Engineer: The target is an ASCH domain-containing protein from Geoglobus, or possibly one domain of it: MKHLEFKGKYLQKLLSGEKRATIRKRVYVKPGELVYVHCGGNIVGRARIKDVREIGLDEIDEEVARKEGFESVEELVAELRGYYSDRDRLYLIEFDFEPFEKPLDPAEMYYENDDLIEIARKAVDSDVLSEEEKEVLRLFLKTGSIRKTAFRLGGLSRRGVVREALRKARKIVNEQK

The starting design is a 76-residue minibinder: QEIEIKYFKNEENGVLFGEINGIKIFIQELDEYDEENEKFSVQIIIYAGDELIEEIVDLTEDELDKLYEEFEKLFR

Structure prediction before any mutation:
Amino acid sequence: MKHLEFKGKYLQKLLSGEKRATIRKRVYVKPGELVYVHCGGNIVGRARIKDVREIGLDEIDEEVARKEGFESVEELVAELRGYYSDRDRLYLIEFDFEPFEKPLDPAEMYYENDDLIEIARKAVDSDVLSEEEKEVLRLFLKTGSIRKTAFRLGGLSRRGVVREALRKARKIVNEQK
Amino acid sequence: QEIEIKYFKNEENGVLFGEINGIKIFIQELDEYDEENEKFSVQIIIYAGDELIEEIVDLTEDELDKLYEEFEKLFR
Repeated sequence: MKHLEFKGKYLQKLLSGEKRATIRKRVYVKPGELVYVHCGGNIVGRARIKDVREIGLDEIDEEVARKEGFESVEELVAELRGYYSDRDRLYLIEFDFEPFEKPLDPAEMYYENDDLIEIARKAVDSDVLSEEEKEVLRLFLKTGSIRKTAFRLGGLSRRGVVREALRKARKIVNEQK
Repeated sequence: QEIEIKYFKNEENGVLFGEINGIKIFIQELDEYDEENEKFSVQIIIYAGDELIEEIVDLTEDELDKLYEEFEKLFR
């Protein structure tokens, strides 16, 4: 799940629902996508992306400024000009924010140590795995990397295959307690 | 006086996080790959005080591996 980042000063506006849009130079999210939200270096909730559209600085109106959590168009444009030029193509990303009860430290979201190598080693010879799944795990044991394994399997689009093999391996190891 | 260092790597989600003296750095792989130029899109996010600095860079596999190596060195 991807992350969408915000300055800490926007925390209260995110929590209140005042801030439900952000303007970015580069888009890496799509309508319907669920993302984690960083604010001030903590993970504060999730956002569901509602819409992504191109917008020019001259197209920013009061409604856009309000969705961005700014009191006026002038304030928003001034902020954006501190980061972007008139030549930048900008995109308005609209979202619904769903806060966690408590902000999470990133370490709480993601384990401090990734145990996937040990999981793969324990499961690679299991009769529960297909020969294709065993080969995926053998390759992962060589590379230590989901990305590199996917490349060796034919390209980055194969990361889902690698993740699924590792997920099945984890289930096998957990059931052998 | 005490230096607090936090580091984790989540290979499954392609995320690295490091914190040193209150400066928080995220590196996230985006699901974007430019096959023509053989480059991955990677976002670097830095929180320092009230400032947020972020940039999306397009890196070859070797450049990405080197970025991760350099990042880990900061936290050892």

How does it sit?

Analyst: Every structure and binding effect here is computed, not measured. The binder lays its sheet against the target. Its F8, F17 and F26 rest on target P106 and nearby residues, while its Y47 lies against target H38, G40 and G41. Binder acids, including E29, D31, D58 and E61, form salt bridges with target R26, R147 and R159. This design is our first parent sequence.

Engineer: What does Y7F do? Binder Y7, in the first strand, only grazes target E112.

Analyst: It is predicted to weaken binding. The phenylalanine finds no stable contact, and binder F8 also loses target E112. Removing the hydroxyl may disturb this strand, though the contacts explain little.

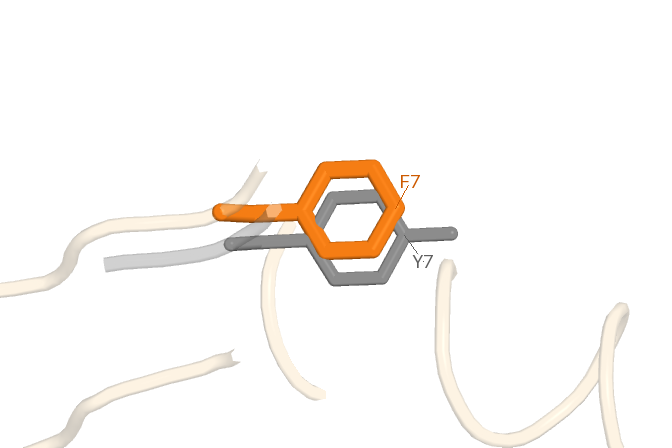
Y7F, with no target residue near enough to draw; close-ups show the old side chain gray, the new one orange and target residues blue. Throughout, dashed lines are the polar contacts of just the one model drawn; the discussion ignores those that don't recur across predictions.

Engineer: And I45K? Binder I45, in the fourth strand, lies against target E5.

Analyst: Predicted affinity is lower, and the mutant has no reliable placement on the target. Lysine beside glutamate sounds attractive, but the branched, nonpolar isoleucine probably supplies a fit that a flexible, charged chain cannot.

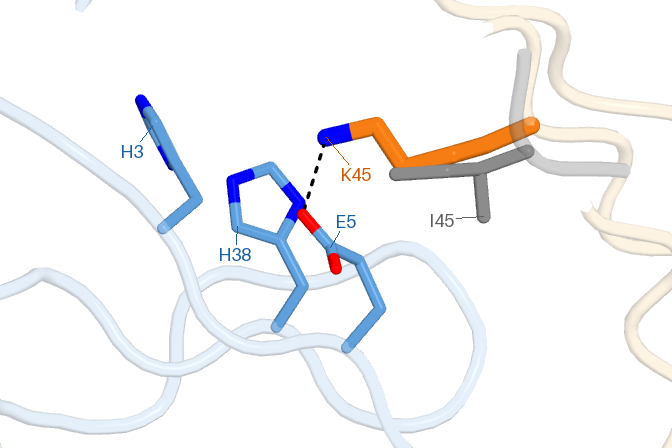
I45K with target H3, E5 and H38.

Engineer: Binder E12, in the first loop, has a backbone-mediated hydrogen bond with target R163. What about E12D?

Analyst: Predicted binding is essentially unchanged, so the parent sequence stays. The aspartate only brushes target N113 and L116. The bond to that arginine seems dispensable, at least with an acid still here.

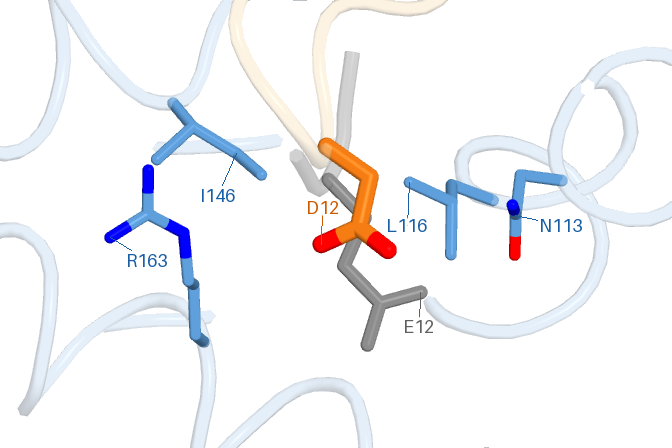
E12D with target N113, L116, I146 and R163.

Engineer: Next door, binder N13 rests on target Y110. How does N13V fare?

Analyst: It ranks worse. Valine still touches target Y110, but binder N10 loses its contact with that ring. A branched, nonpolar residue may suit this loop less well than a polar one.

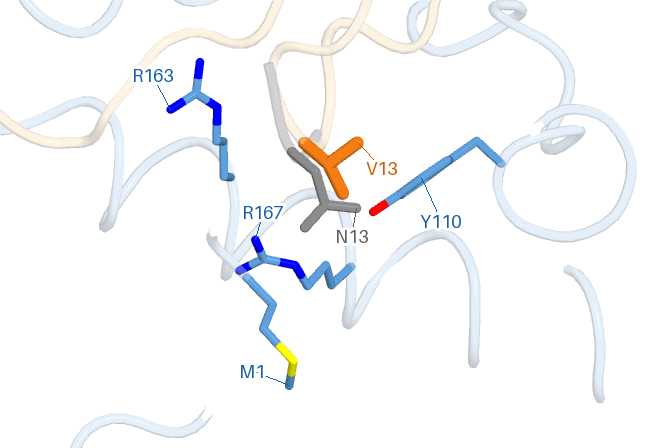
N13V with target M1, Y110, R163 and R167.

Engineer: Back at binder E12, with its bond to target R163, what happens with E12P?

Analyst: Predicted binding is reduced. Proline reaches target L116, I117 and F140, but binder E11 loses its hydrogen bond to the backbone of target I146, and binder N10 leaves target Y110. Stiffening the loop and removing its acid may cost more than the new nonpolar contacts return.

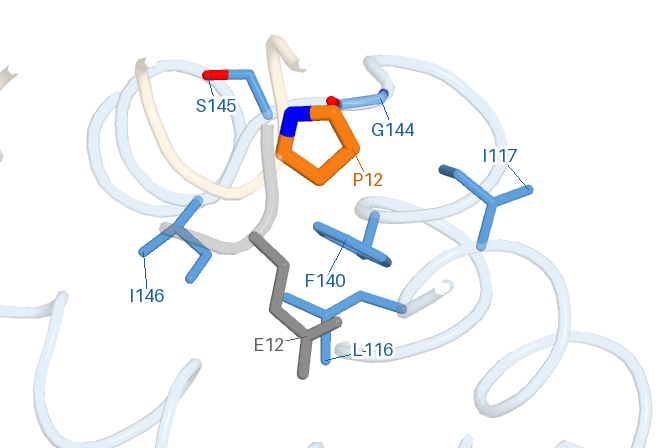
E12P with target L116, I117, F140, G144, S145 and I146.

Engineer: Binder S41, in the fourth strand, hydrogen-bonds to target R26. What does S41D give?

Analyst: It is expected to hurt. Despite the nearby arginine, aspartate makes no lasting contact, and the salt bridges from binder E29 to target R147 and binder D31 to target R159 disappear. Another charge may be unwelcome where binder D58 already pairs with target R26.

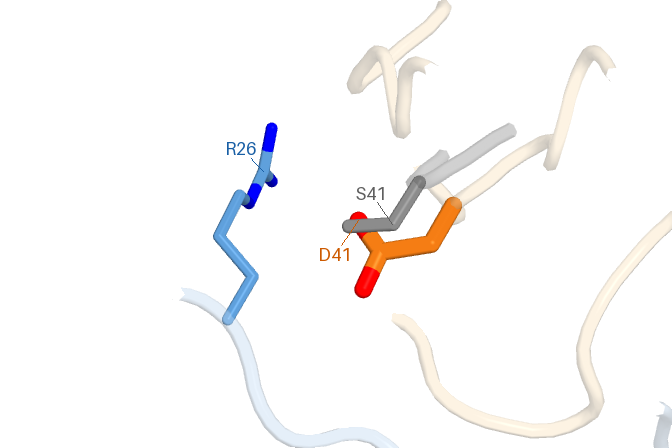
S41D with target R26.

Engineer: Take E12K with E54L. Binder E12 has that bond to target R163, and binder E54, in the fifth strand, sits near the like charge of target E5.

Analyst: Predicted affinity is far lower, with no dependable docking arrangement. Lysine near the target's arginine-rich helix could be repelled, but neither substitution is tested alone, so the blame cannot be assigned.

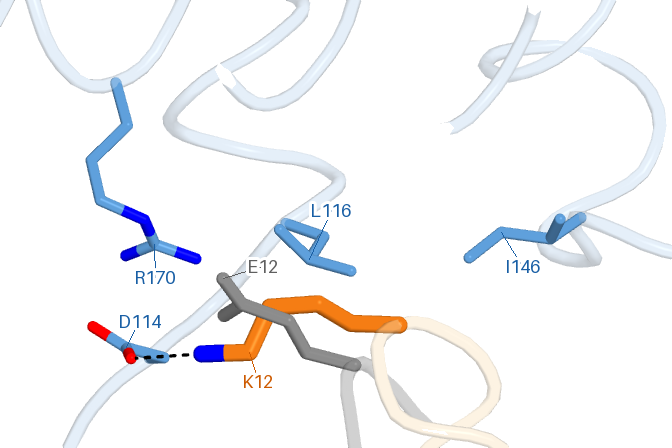
E12K, from the E12K and E54L mutant, with target D114, L116, I146 and R170.

Engineer: What about F26T with Y47L? Binder F26, in the third strand, touches target H38 and P106. Binder Y47, in the fourth, covers target H38, G40 and G41.

Analyst: This mutant ranks far worse, and its position on the target is uncertain. Broad rings can lie flat over histidine and glycines, and the smaller replacements probably leave that surface poorly covered. Either loss, or both, could be responsible.

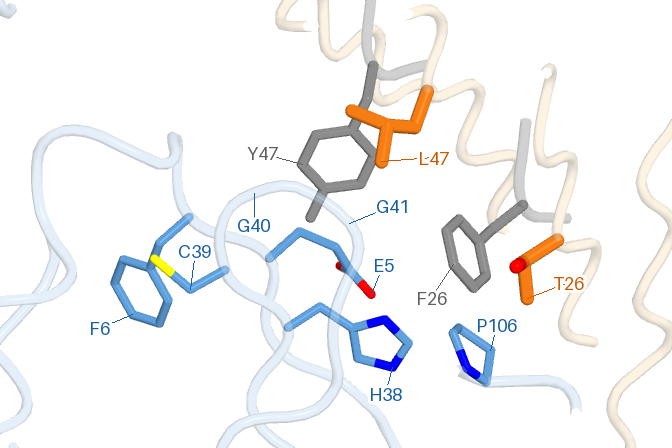
Y47L and F26T with target E5, F6, H38, C39, G40, G41 and P106.

Engineer: Binder Q43, in the fourth strand, hydrogen-bonds to target E5 and leans on target Y28. What does Q43H do?

Analyst: Predicted binding is improved, and Q43H joins the parent sequence. Histidine keeps both interactions, while binder V15 gains target Y110 and binder K24 forms a salt bridge with target D105. A ring that can donate a hydrogen bond plausibly serves the glutamate while fitting the tyrosine better.

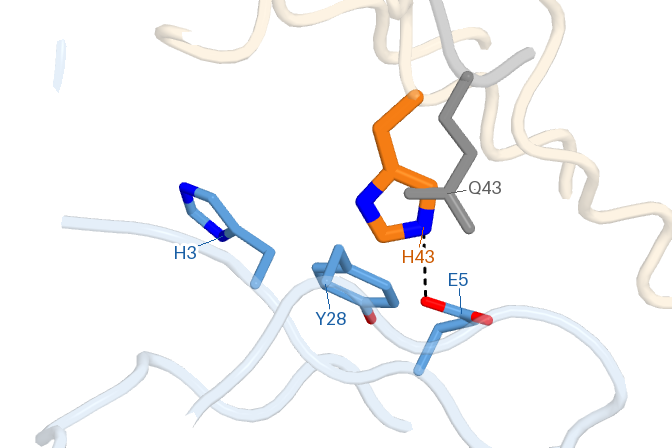
Q43H with target H3, E5 and Y28.

Engineer: On that background, what about S41L, replacing the binder serine that bonds to target R26?

Analyst: It is predicted to strengthen binding and is carried forward. Leucine makes only glancing contact with target R26 and Y28, so the contacts do not explain the gain. Since both leucine and aspartate give up the serine's bond, the difference may lie in leucine being uncharged and better suited to a strand.

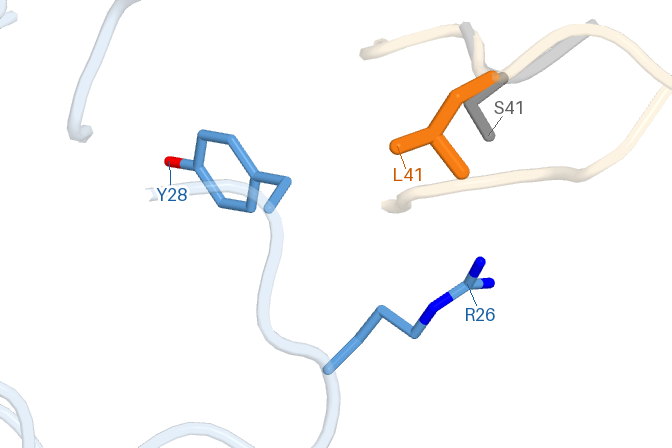
S41L with target R26 and Y28.

Engineer: Binder Q28, in the third strand, now hydrogen-bonds to the backbone of target M1. And Q28D?

Analyst: Predicted binding is sharply reduced. Aspartate hardly reaches target M1 or H3. Binder F26 also loses target H3, and binder K24 its bridge to target D105. Glutamine's length and its ability to donate a hydrogen bond probably both matter.

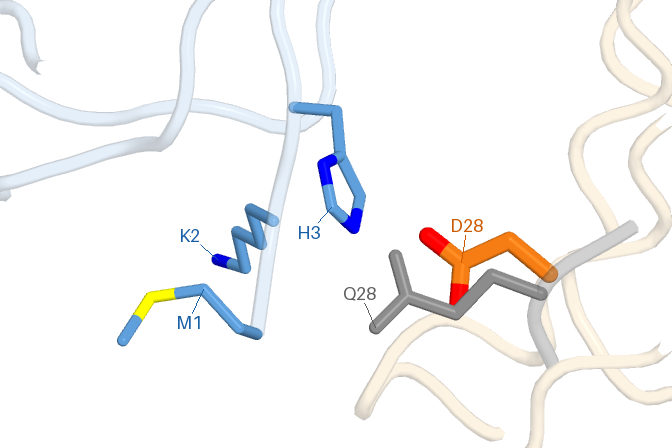
Q28D with target M1, K2 and H3.

Engineer: Consider F8V with N13E. Binder F8, in the first strand, touches target P106, A107 and Y110, and binder N13 rests on that same tyrosine.

Analyst: Predicted affinity is higher, and both enter the parent sequence. Valine contacts target A107, Y110 and Y111. Glutamate keeps target Y110, adding a hydrogen bond to the backbone of target M1 and a salt bridge with target R167. The loop trades target I146 for backbone-mediated bonds with target R163 and R167. An acid seems suited to these arginines, but the gain belongs to the pair.

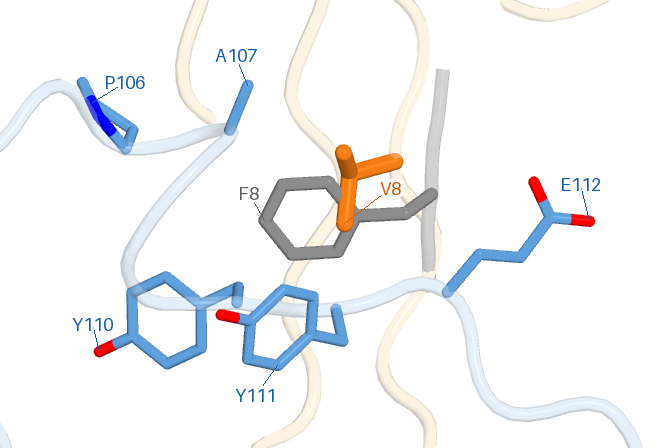
F8V, from the F8V and N13E mutant, with target P106, A107, Y110, Y111 and E112.

Engineer: In the second strand, binder V15 touches target Y110, and binder F17 touches target P106 and A107. What about V15I with F17Y?

Analyst: The mutant ranks about level, so neither is kept. Both new residues hold the same partners, although binder K24 loses its hydrogen bonds to target G41 and N42. This patch appears to tolerate slightly larger relatives without rewarding them.

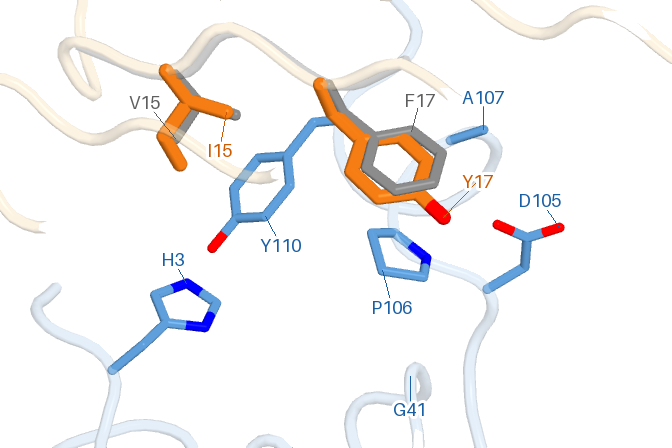
F17Y and V15I with target H3, G41, D105, P106, A107 and Y110.

Engineer: Binder I56, in the fifth strand, lies against target R26 and Y28, with a backbone-mediated bond to the arginine. How does I56V compare?

Analyst: It is expected to make little difference, and isoleucine stays. Valine preserves those interactions, suggesting that the extra carbon contributes little.

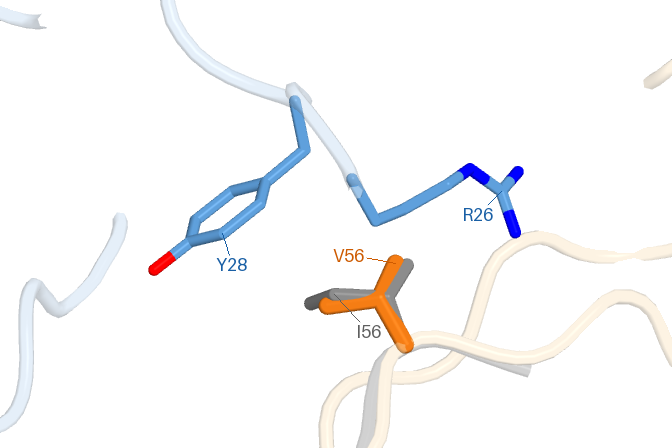
I56V with target R26 and Y28.

Engineer: And Q28L with Y33L? Binder Q28 bonds to the backbone of target M1, and binder Y33, in a loop, touches target L156 and S157.

Analyst: Together they are predicted to weaken binding. Binder L33 keeps the tyrosine's partners. Binder L28 settles against target H3 but cannot make the side-chain hydrogen bond, and binder E13 also loses its bond to target M1. That fits the aspartate result at position 28, though Y33L may contribute.

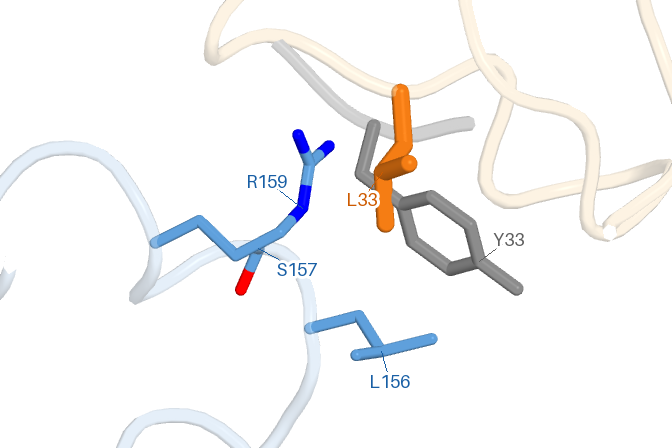
Y33L, from the Q28L and Y33L mutant, with target L156, S157 and R159.

Engineer: Binder Y68, in the helix, just brushes target R147. What does Y68E do?

Analyst: Predicted binding is about the same, and the substitution is not kept. Glutamate finds no steady partner, probably because this position is too peripheral for a salt bridge.

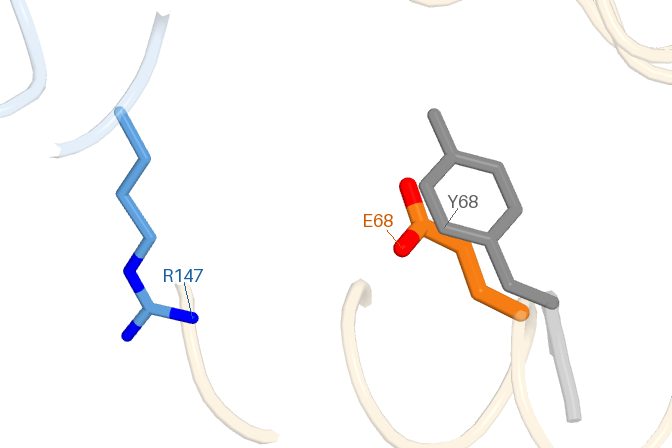
Y68E with target R147.

Engineer: Which design comes out best overall?

Analyst: The one carrying F8V, N13E, S41L and Q43H. It ranks far better than the start, and its interface is predicted with confidence: QEIEIKYVKNEEEGVLFGEINGIKIFIQELDEYDEENEKFLVHIIIYAGDELIEEIVDLTEDELDKLYEEFEKLFR

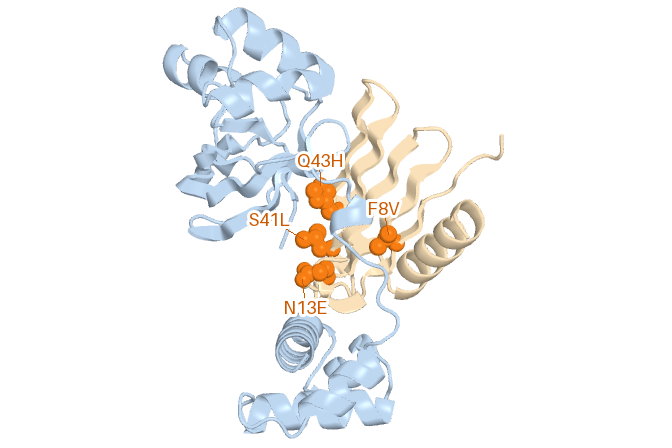
The final complex, target pale blue and binder pale orange, with side chains that differ from the start as orange spheres.

Engineer: So what does this target want from a binder?

Analyst: The predictions favor a sheet of nonpolar and aromatic side chains, bordered by acids. In the sheet, they favor binder H43 against target E5 and Y28, nonpolar I45 over target E5 and H38, and the rings of F26 and Y47, judged together, around target H38. Binder Q28 offers a hydrogen bond to the target's first residue. Binder positions 8, 15 and 17 cover the target's P106, A107 and Y110 patch with nonpolar groups, and binder position 56 accepts isoleucine or valine. Leucine is preferred at binder position 41 and tyrosine at 7, for unclear reasons.

Around the sheet, binder E12, E13, E29, D31, D58, E61 and D65 pair with target arginines in the best model, though most are never varied. Charge matching alone is not enough: the predictions disfavor lysine at binder position 45 and aspartate at 28 or 41. They also argue against proline at binder position 12, valine at 13, the pairs E12K with E54L and Q28L with Y33L, and shrinking both central rings at once.